# Designing a minibinder for a glucose-specific EIIA domain

The target is the PTS EIIA type-1 domain of the glucose-specific PTS system EIICBA component from Bacillus subtilis.

Target sequence: DQVFSGKMMGDGFAILPSEGIVVSPVRGKILNVFPTKHAIGLQSDGGREILIHFGIDTVSLKGEGFTSFVSEGDRVEPGQKLLEVDLDAVKPNVPSLMTPIVFTN

Starting binder sequence: SEFKYVVLDIEVNGKKLSLIAFLDSDGNPILVPKSDYDSDGLTFKEIIDAKKKIKKSDEFIEFLRENGVLN

In silico complex, binder last:
Amino acid sequence: DQVFSGKMMGDGFAILPSEGIVVSPVRGKILNVFPTKHAIGLQSDGGREILIHFGIDTVSLKGEGFTSFVSEGDRVEPGQKLLEVDLDAVKPNVPSLMTPIVFTN
Amino acid sequence: SEFKYVVLDIEVNGKKLSLIAFLDSDGNPILVPKSDYDSDGLTFKEIIDAKKKIKKSDEFIEFLRENGVLN
């Protein structure tokens, strides 16, 4: 019933985390941390923009179960902790912990 | 698992919403917000309701097929 527009094609991959620790895959900087802390945008030093979105429908939790260790503008190293997620609090309240990692440019 | 995605630009209650859309390994449609919906004035309920309506839409399935996301 609505015409879809803005059709950007891109790539990503999904993981199914067994632990509630999200680390940076790259050396770079934090572009933004979503207010509910379930998603983080990063830019690598090579210019690649990355969105890490923990879980499906996790926005519905209004930040419960998510702790950020970084802020917009921070420099990060590979392996540096970005988020902690209380899986016991999150897992029973969302359809999936599947975590898309999306290349946005 | 690797995927290709498209961006859906839609309007919900007069507010703009951009969603990243792809299929998981089981063929289920997955929709995640591309941007911070709080700055766009949408509530989480509005986003969840929009996602439910989109997932039930024959038009959405055809959109994915037309854009090479669905074979």
């Amino acid at each position: 019933d609505q015409v879809f527009s803005g059709k950007m094609m891109g790539d990503g991959f999904a993981i199914l985390p067994s632990e509630g620790i999200v680390v940076s895959p790259v050396r770079g900087k934090i572009l933004n941390v979503f207010p509910t802390k379930h998603a983080i945008g990063l830019q690598s030093d090579g210019g690649r923009e990355i969105l890490i979105h923990f879980g499906i429908d996790t926005v519905s939790l209004k930040g419960e179960g998510f702790t950020s260790f970084v802020s917009e503008g921070d420099r990060v190293e590979p392996g540096q902790k970005l988020l902690e997620v209380d899986l016991d609090a999150v897992k029973p309240n969302v359809p999936s912990l599947m975590t898309p990692i999306v290349f946005t440019n | 698992s690797e995927f290709k995605y498209v961006v859906l630009d839609i309007e919900v209650n007069g507010k703009k919403l951009s969603l990243i859309a792809f299929l998981d390994s089981d063929g289920n449609p997955i929709l995640v917000p591309k941007s911070d919906y709080d700055s766009d004035g949408l509530t989480f309920k509005e986003i969840i309701d929009a996602k439910k309506k989109i997932k039930k839409s024959d038009e959405f399935i055809e959109f994915l097929r037309e854009n090479g996301v669905l074979n």

All structures and binding effects here are computed predictions, not experimental measurements.

## Candidate 1

What does K4H/I30Y do to the starting binder, our first template? Predicted affinity stays about the same, so the template is kept. Binder H4 replaces a salt bridge to target D11 with a hydrogen bond, while the larger Y30 reaches target I56 as well as M98. These effects may be small or may cancel.

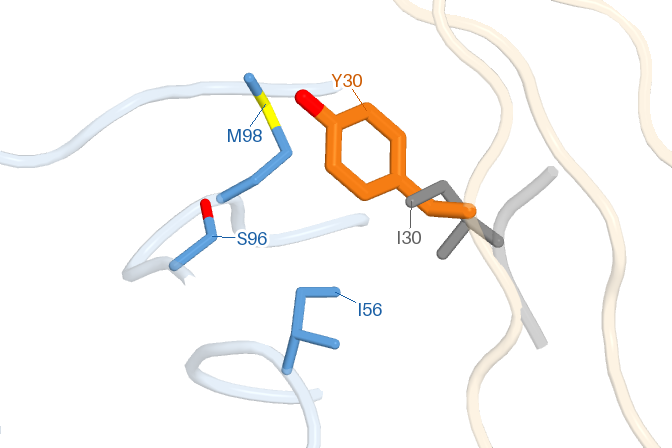
I30Y near target I56, S96 and M98, with the old side chain gray, the new one orange and target residues blue. In every panel, a dashed line is a polar contact in that particular model; the discussion ignores those that don't recur across predictions.

## Candidate 2

How does F3S/F22W/Y37I/I48Y fare? It is predicted to impair binding, and no reliable complex emerges. The template's F3 lies against target G12, F13, A14, P100 and V102. Serine could leave that hydrophobic patch uncovered, although the other three substitutions also alter contacting residues.

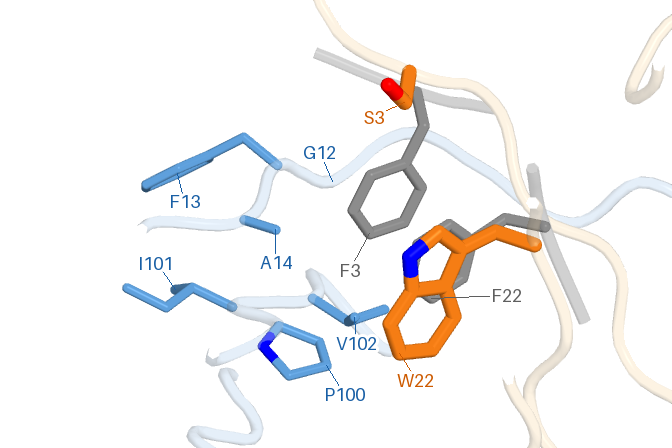
F3S and F22W beside target F13, A14, P100 and V102.

## Candidate 3

What follows from F3L/D9R/I48V/N67Y? Predicted affinity decreases. The substitutions affect two binder strand residues, F3 and D9, whose backbones pair with target G12 and S5, and two helix residues that touch target D57 and M9. With the new placement uncertain, the cause remains open.

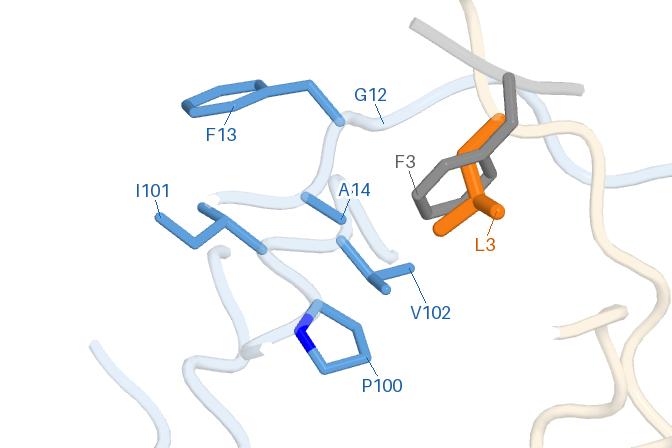
F3L among target G12, F13, A14 and P100.

## Candidate 4

What happens with L8A/I10T, in the binder's second strand? The pair is predicted to improve binding and becomes the template. Binder A8 gives up most of leucine's contact with target F4. Binder T10 still rests on that ring but adds hydrogen bonds to target Q2 and the V3 backbone. Threonine's mix of methyl and hydroxyl plausibly suits this partly polar edge, though its effect is not isolated.

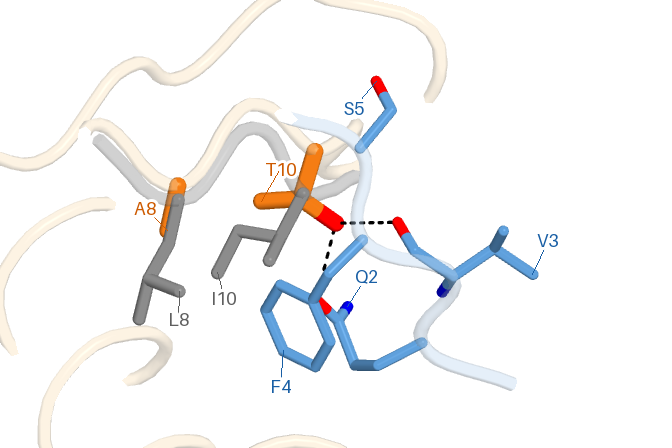
L8A and I10T alongside target Q2, V3, F4 and S5.

## Candidate 5

Does D9T/I30S/V32I/K51M make a difference? It is predicted to be tolerated, with no clear gain, and the template stays. Binder T9 preserves the backbone bond to target S5. Binder S30 loses target M98, while I32 adds target P100 to its H53 contact. Binder M51 trades a salt bridge with target D57 for contact with V59, suggesting that the bridge is dispensable.

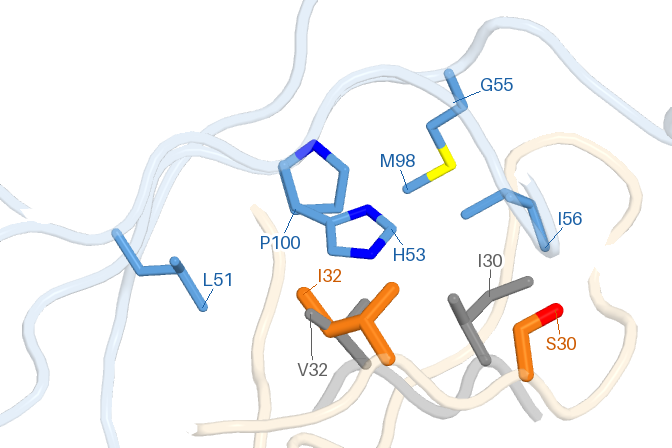
V32I and I30S near target H53, I56, M98 and P100.

## Candidate 6

How does the template respond to F3T/D9P? Predicted affinity decreases sharply, leaving no dependable pose. Both binder positions hydrogen-bond to the target backbone in the template. Proline lacks an amide hydrogen and fits strands poorly, so it may disrupt pairing near target S5, while T3 offers much less hydrophobic surface than phenylalanine.

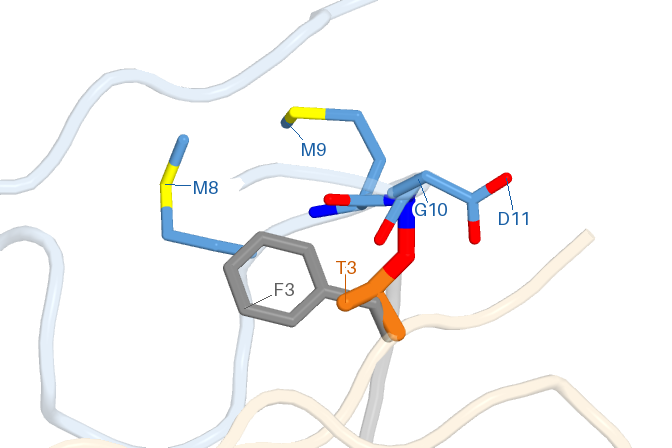
F3T near target M8, M9, G10 and D11, with the old binder overlaid on the new pose.

## Candidate 7

What comes of F3L/I30A/D36L/Y37E? It is predicted to improve binding greatly and becomes the template. Binder L3 retains the backbone bond to target G12 and contacts with F13, A14 and P100. Binder L36 replaces a charge beside target F34 and P35 and also reaches V59, a plausible match for that nonpolar patch. Binder A30 leaves target M98, and E37 only grazes target N32.

The credit belongs to the set. Since F3L also appears in candidate 3, a losing combination evidently need not rule out each of its members.

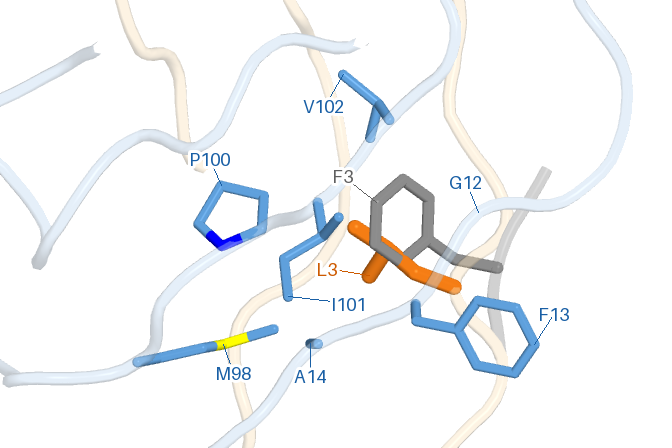
F3L against target G12, F13, A14 and P100.

## Candidate 8

Where does E2V/S25I/K56E/N67Y lead? It is predicted to be strongly damaging. Locally it looks attractive: binder V2 removes a negative charge near target D11, I25 meets target M98, and Y67 hydrogen-bonds to the target G6 backbone. However, binder L3, K34 and L36 lose target A14, T104 and V59, respectively. Those scattered losses may outweigh the gains.

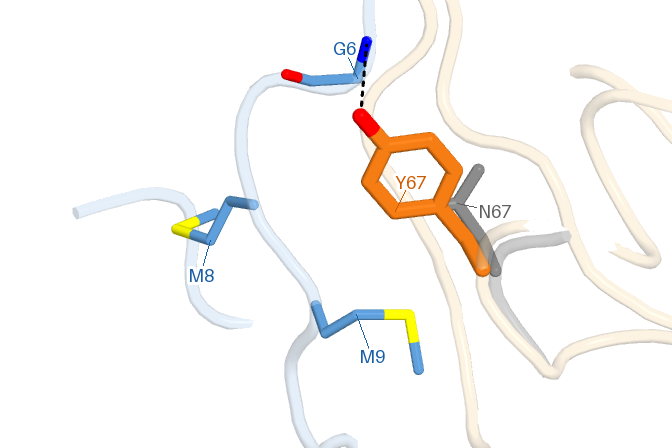
N67Y beside target G6, M8 and M9.

## Candidate 9

What is the effect of A8S/F22V/V32Q/K34F? Predicted affinity decreases steeply, and the binder cannot be placed reliably. The template's F22 spans target I56, M98 and P100, a reach valine probably cannot match. The binder's contacts from V32 to target H53 and from K34 to target T104 may also suffer.

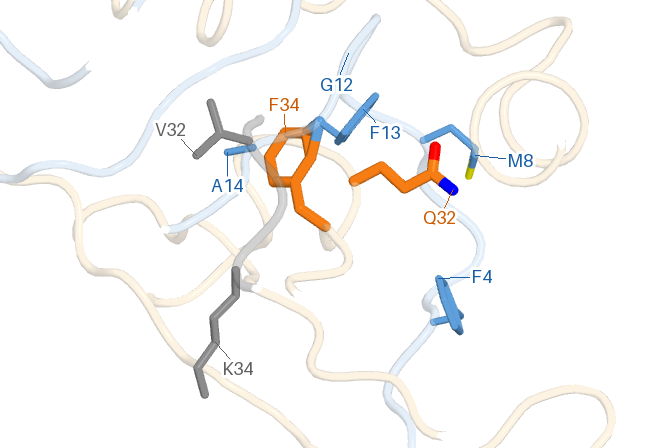
K34F and V32Q near target F4, M8 and F13, with the old binder overlaid on the new pose.

## Candidate 10

How about D38E/N67Y? The pair is predicted to impair binding. Binder position 38 has no lasting target contact with either side chain. Binder Y67 bonds to the target G6 backbone and touches K7, where asparagine merely brushed M8. Apart from binder Y5 losing target D11, the contacts offer little explanation.

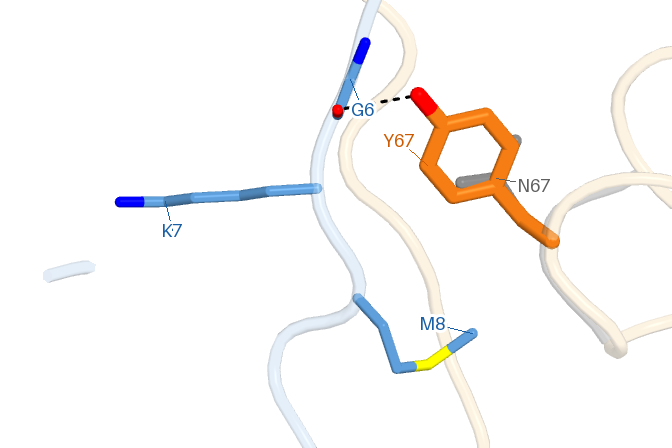
N67Y next to target G6, K7 and M8.

## Candidate 11

What does I20V/V32R/P33M/N67F bring? It is predicted to impair binding severely, with no trustworthy pose. In the template, I20 contacts target V102, while V32 and P33 sit against target H53. Long arginine and methionine side chains may crowd that spot, and removing proline could loosen the binder's backbone.

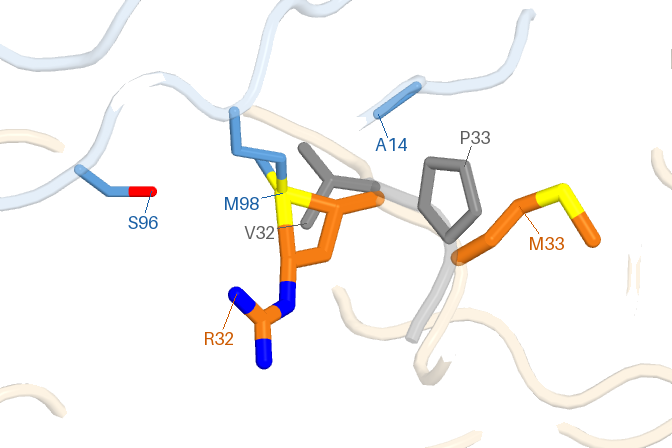
V32R and P33M near target A14, S96 and M98, with the old binder overlaid on the new pose.

## Candidate 12

How does K4A/V7Y/V12M/E37N compare with the template? Predicted affinity decreases greatly, and the arrangement becomes uncertain. Of the four original binder residues, only V7 is closely engaged, pairing with the target K7 backbone and resting on M9. A bulky tyrosine there is a reasonable suspect, though unproven.

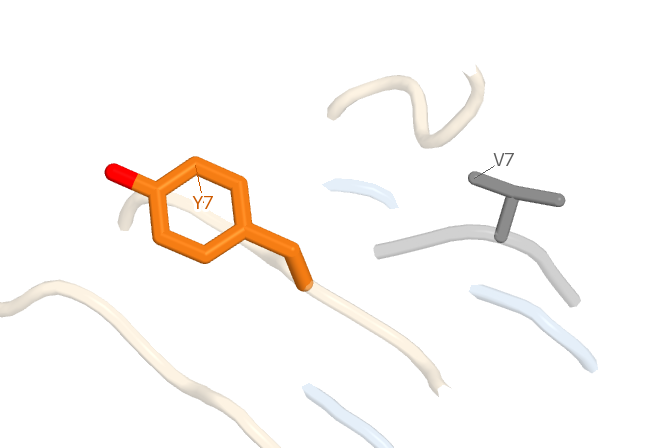
V7Y with the old binder overlaid on the new pose and no target residue near enough to draw.

## Candidate 13

What results from D9N/I20L/P33F/L36D? It is predicted to be highly damaging and yields no convincing complex. Binder D36 returns a charge to the position covering target F34, P35 and V59. Earlier templates dock with that aspartate, however, so other changes probably contribute, perhaps the large F33 where proline met target H53.

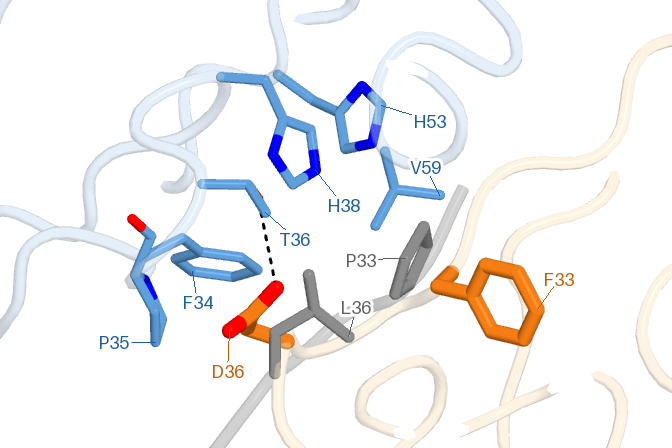
L36D and P33F around target F34, P35, H53 and V59.

## Candidate 14

What should we expect of L3Q/V6T/D9L/D24M? Predicted affinity decreases markedly, with the pose unresolved. Binder Q3 brings a polar amide where leucine covered target F13, A14 and P100, and T6 adds polarity where valine met target K7 and M8. Poorer hydrophobic packing is one possible explanation.

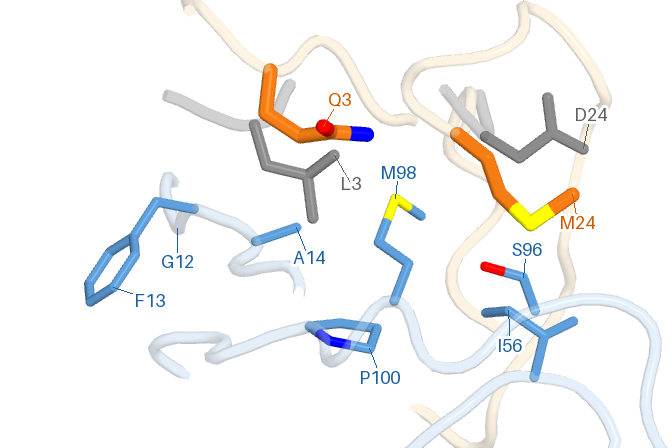
L3Q and D24M near target F13, A14, M98 and P100.

## Candidate 15

How does T10I/P33Y/L36D/K51M turn out? It is predicted to impair binding strongly. Binder I10 loses threonine's hydrogen bonds to target Q2 and V3, and D36 disengages from target F34, P35 and V59. Binder Y33 shifts from target H53 to F34, and M51 drops the bridge to target D57. The two reversions support, without proving, the value of binder T10 and L36.

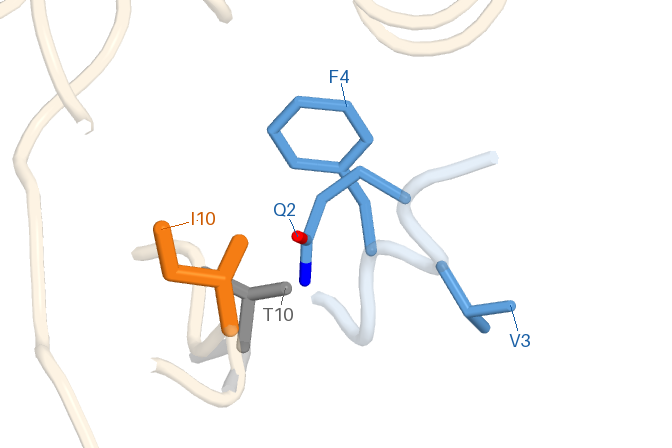
T10I beside target Q2, V3 and F4.

## Candidate 16

What changes with E2V/K51M/I61K/N67Y? It is predicted to be advantageous and becomes the template. Binder V2 contacts target D11 without glutamate's like charge. Binder Y67 bonds to the target G6 backbone and lies against G6 and M8, while neither M51 nor K61 holds a target contact.

Candidate 8 shares E2V/N67Y, but here the surrounding interface survives. The accompanying substitutions therefore seem decisive, especially as N67Y also occurs in the losing candidates 3 and 10.

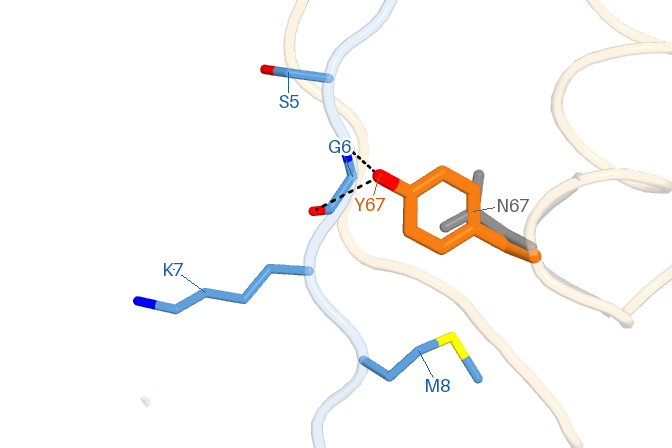
N67Y alongside target S5, G6, K7 and M8.

## Candidate 17

What does L3W/V32H/K34N/F44D do? Predicted affinity decreases sharply, and no credible pose remains. Tryptophan may be too large for binder L3's site on target F13, A14 and P100. Aspartate also removes the binder F44 ring that lay across target T36, V59 and K62, and the other two substitutions could add to the loss.

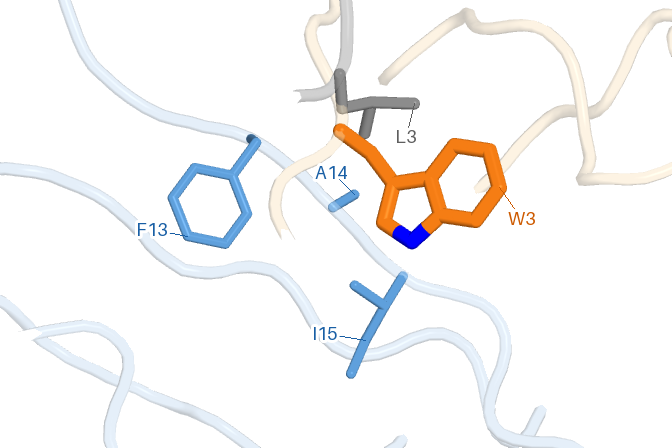
L3W near target F13, A14 and I15, with the old binder overlaid on the new pose.

## What the target asks of a binder

Candidate 16 is the best design overall, with predicted binding far better than the start. It accumulates the substitutions of candidates 4, 7 and 16: E2V/F3L/L8A/I10T/I30A/D36L/Y37E/K51M/I61K/N67Y.

Final binder sequence: SVLKYVVADTEVNGKKLSLIAFLDSDGNPALVPKSLEDSDGLTFKEIIDAMKKIKKSDEFKEFLREYGVLN

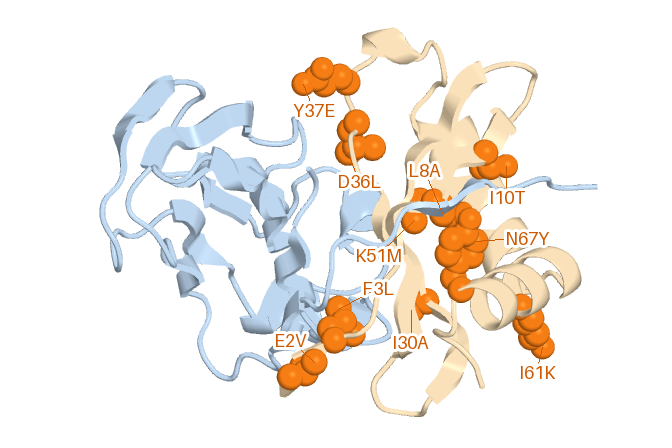
The final complex, with the target pale blue, the binder pale orange and side chains that differ from the start as orange spheres.

The predictions favor backbone pairing from binder positions 1, 3, 7 and 9 to target A14, G12, K7 and S5. Side-chain preferences are inferred, because every candidate combines substitutions. Hydrophobic binder residues appear to carry much of the interface: L3 on target F13 and P100, Y5 and I20 on target V102, F22 on target I56 and M98, L36 on target F34 and P35, and F44 on target V59. Binder position 10 seems to suit a small hydrogen-bonding residue, whereas V2 and Y67 are favored only in some company.

The predictions argue against polar or very large residues at binder position 3, proline at 9, bulk at 7 or 33, long polar side chains at 32, and aspartate at 36 or 44. They favor adding contacts while keeping the strand pairing and hydrophobic patches intact.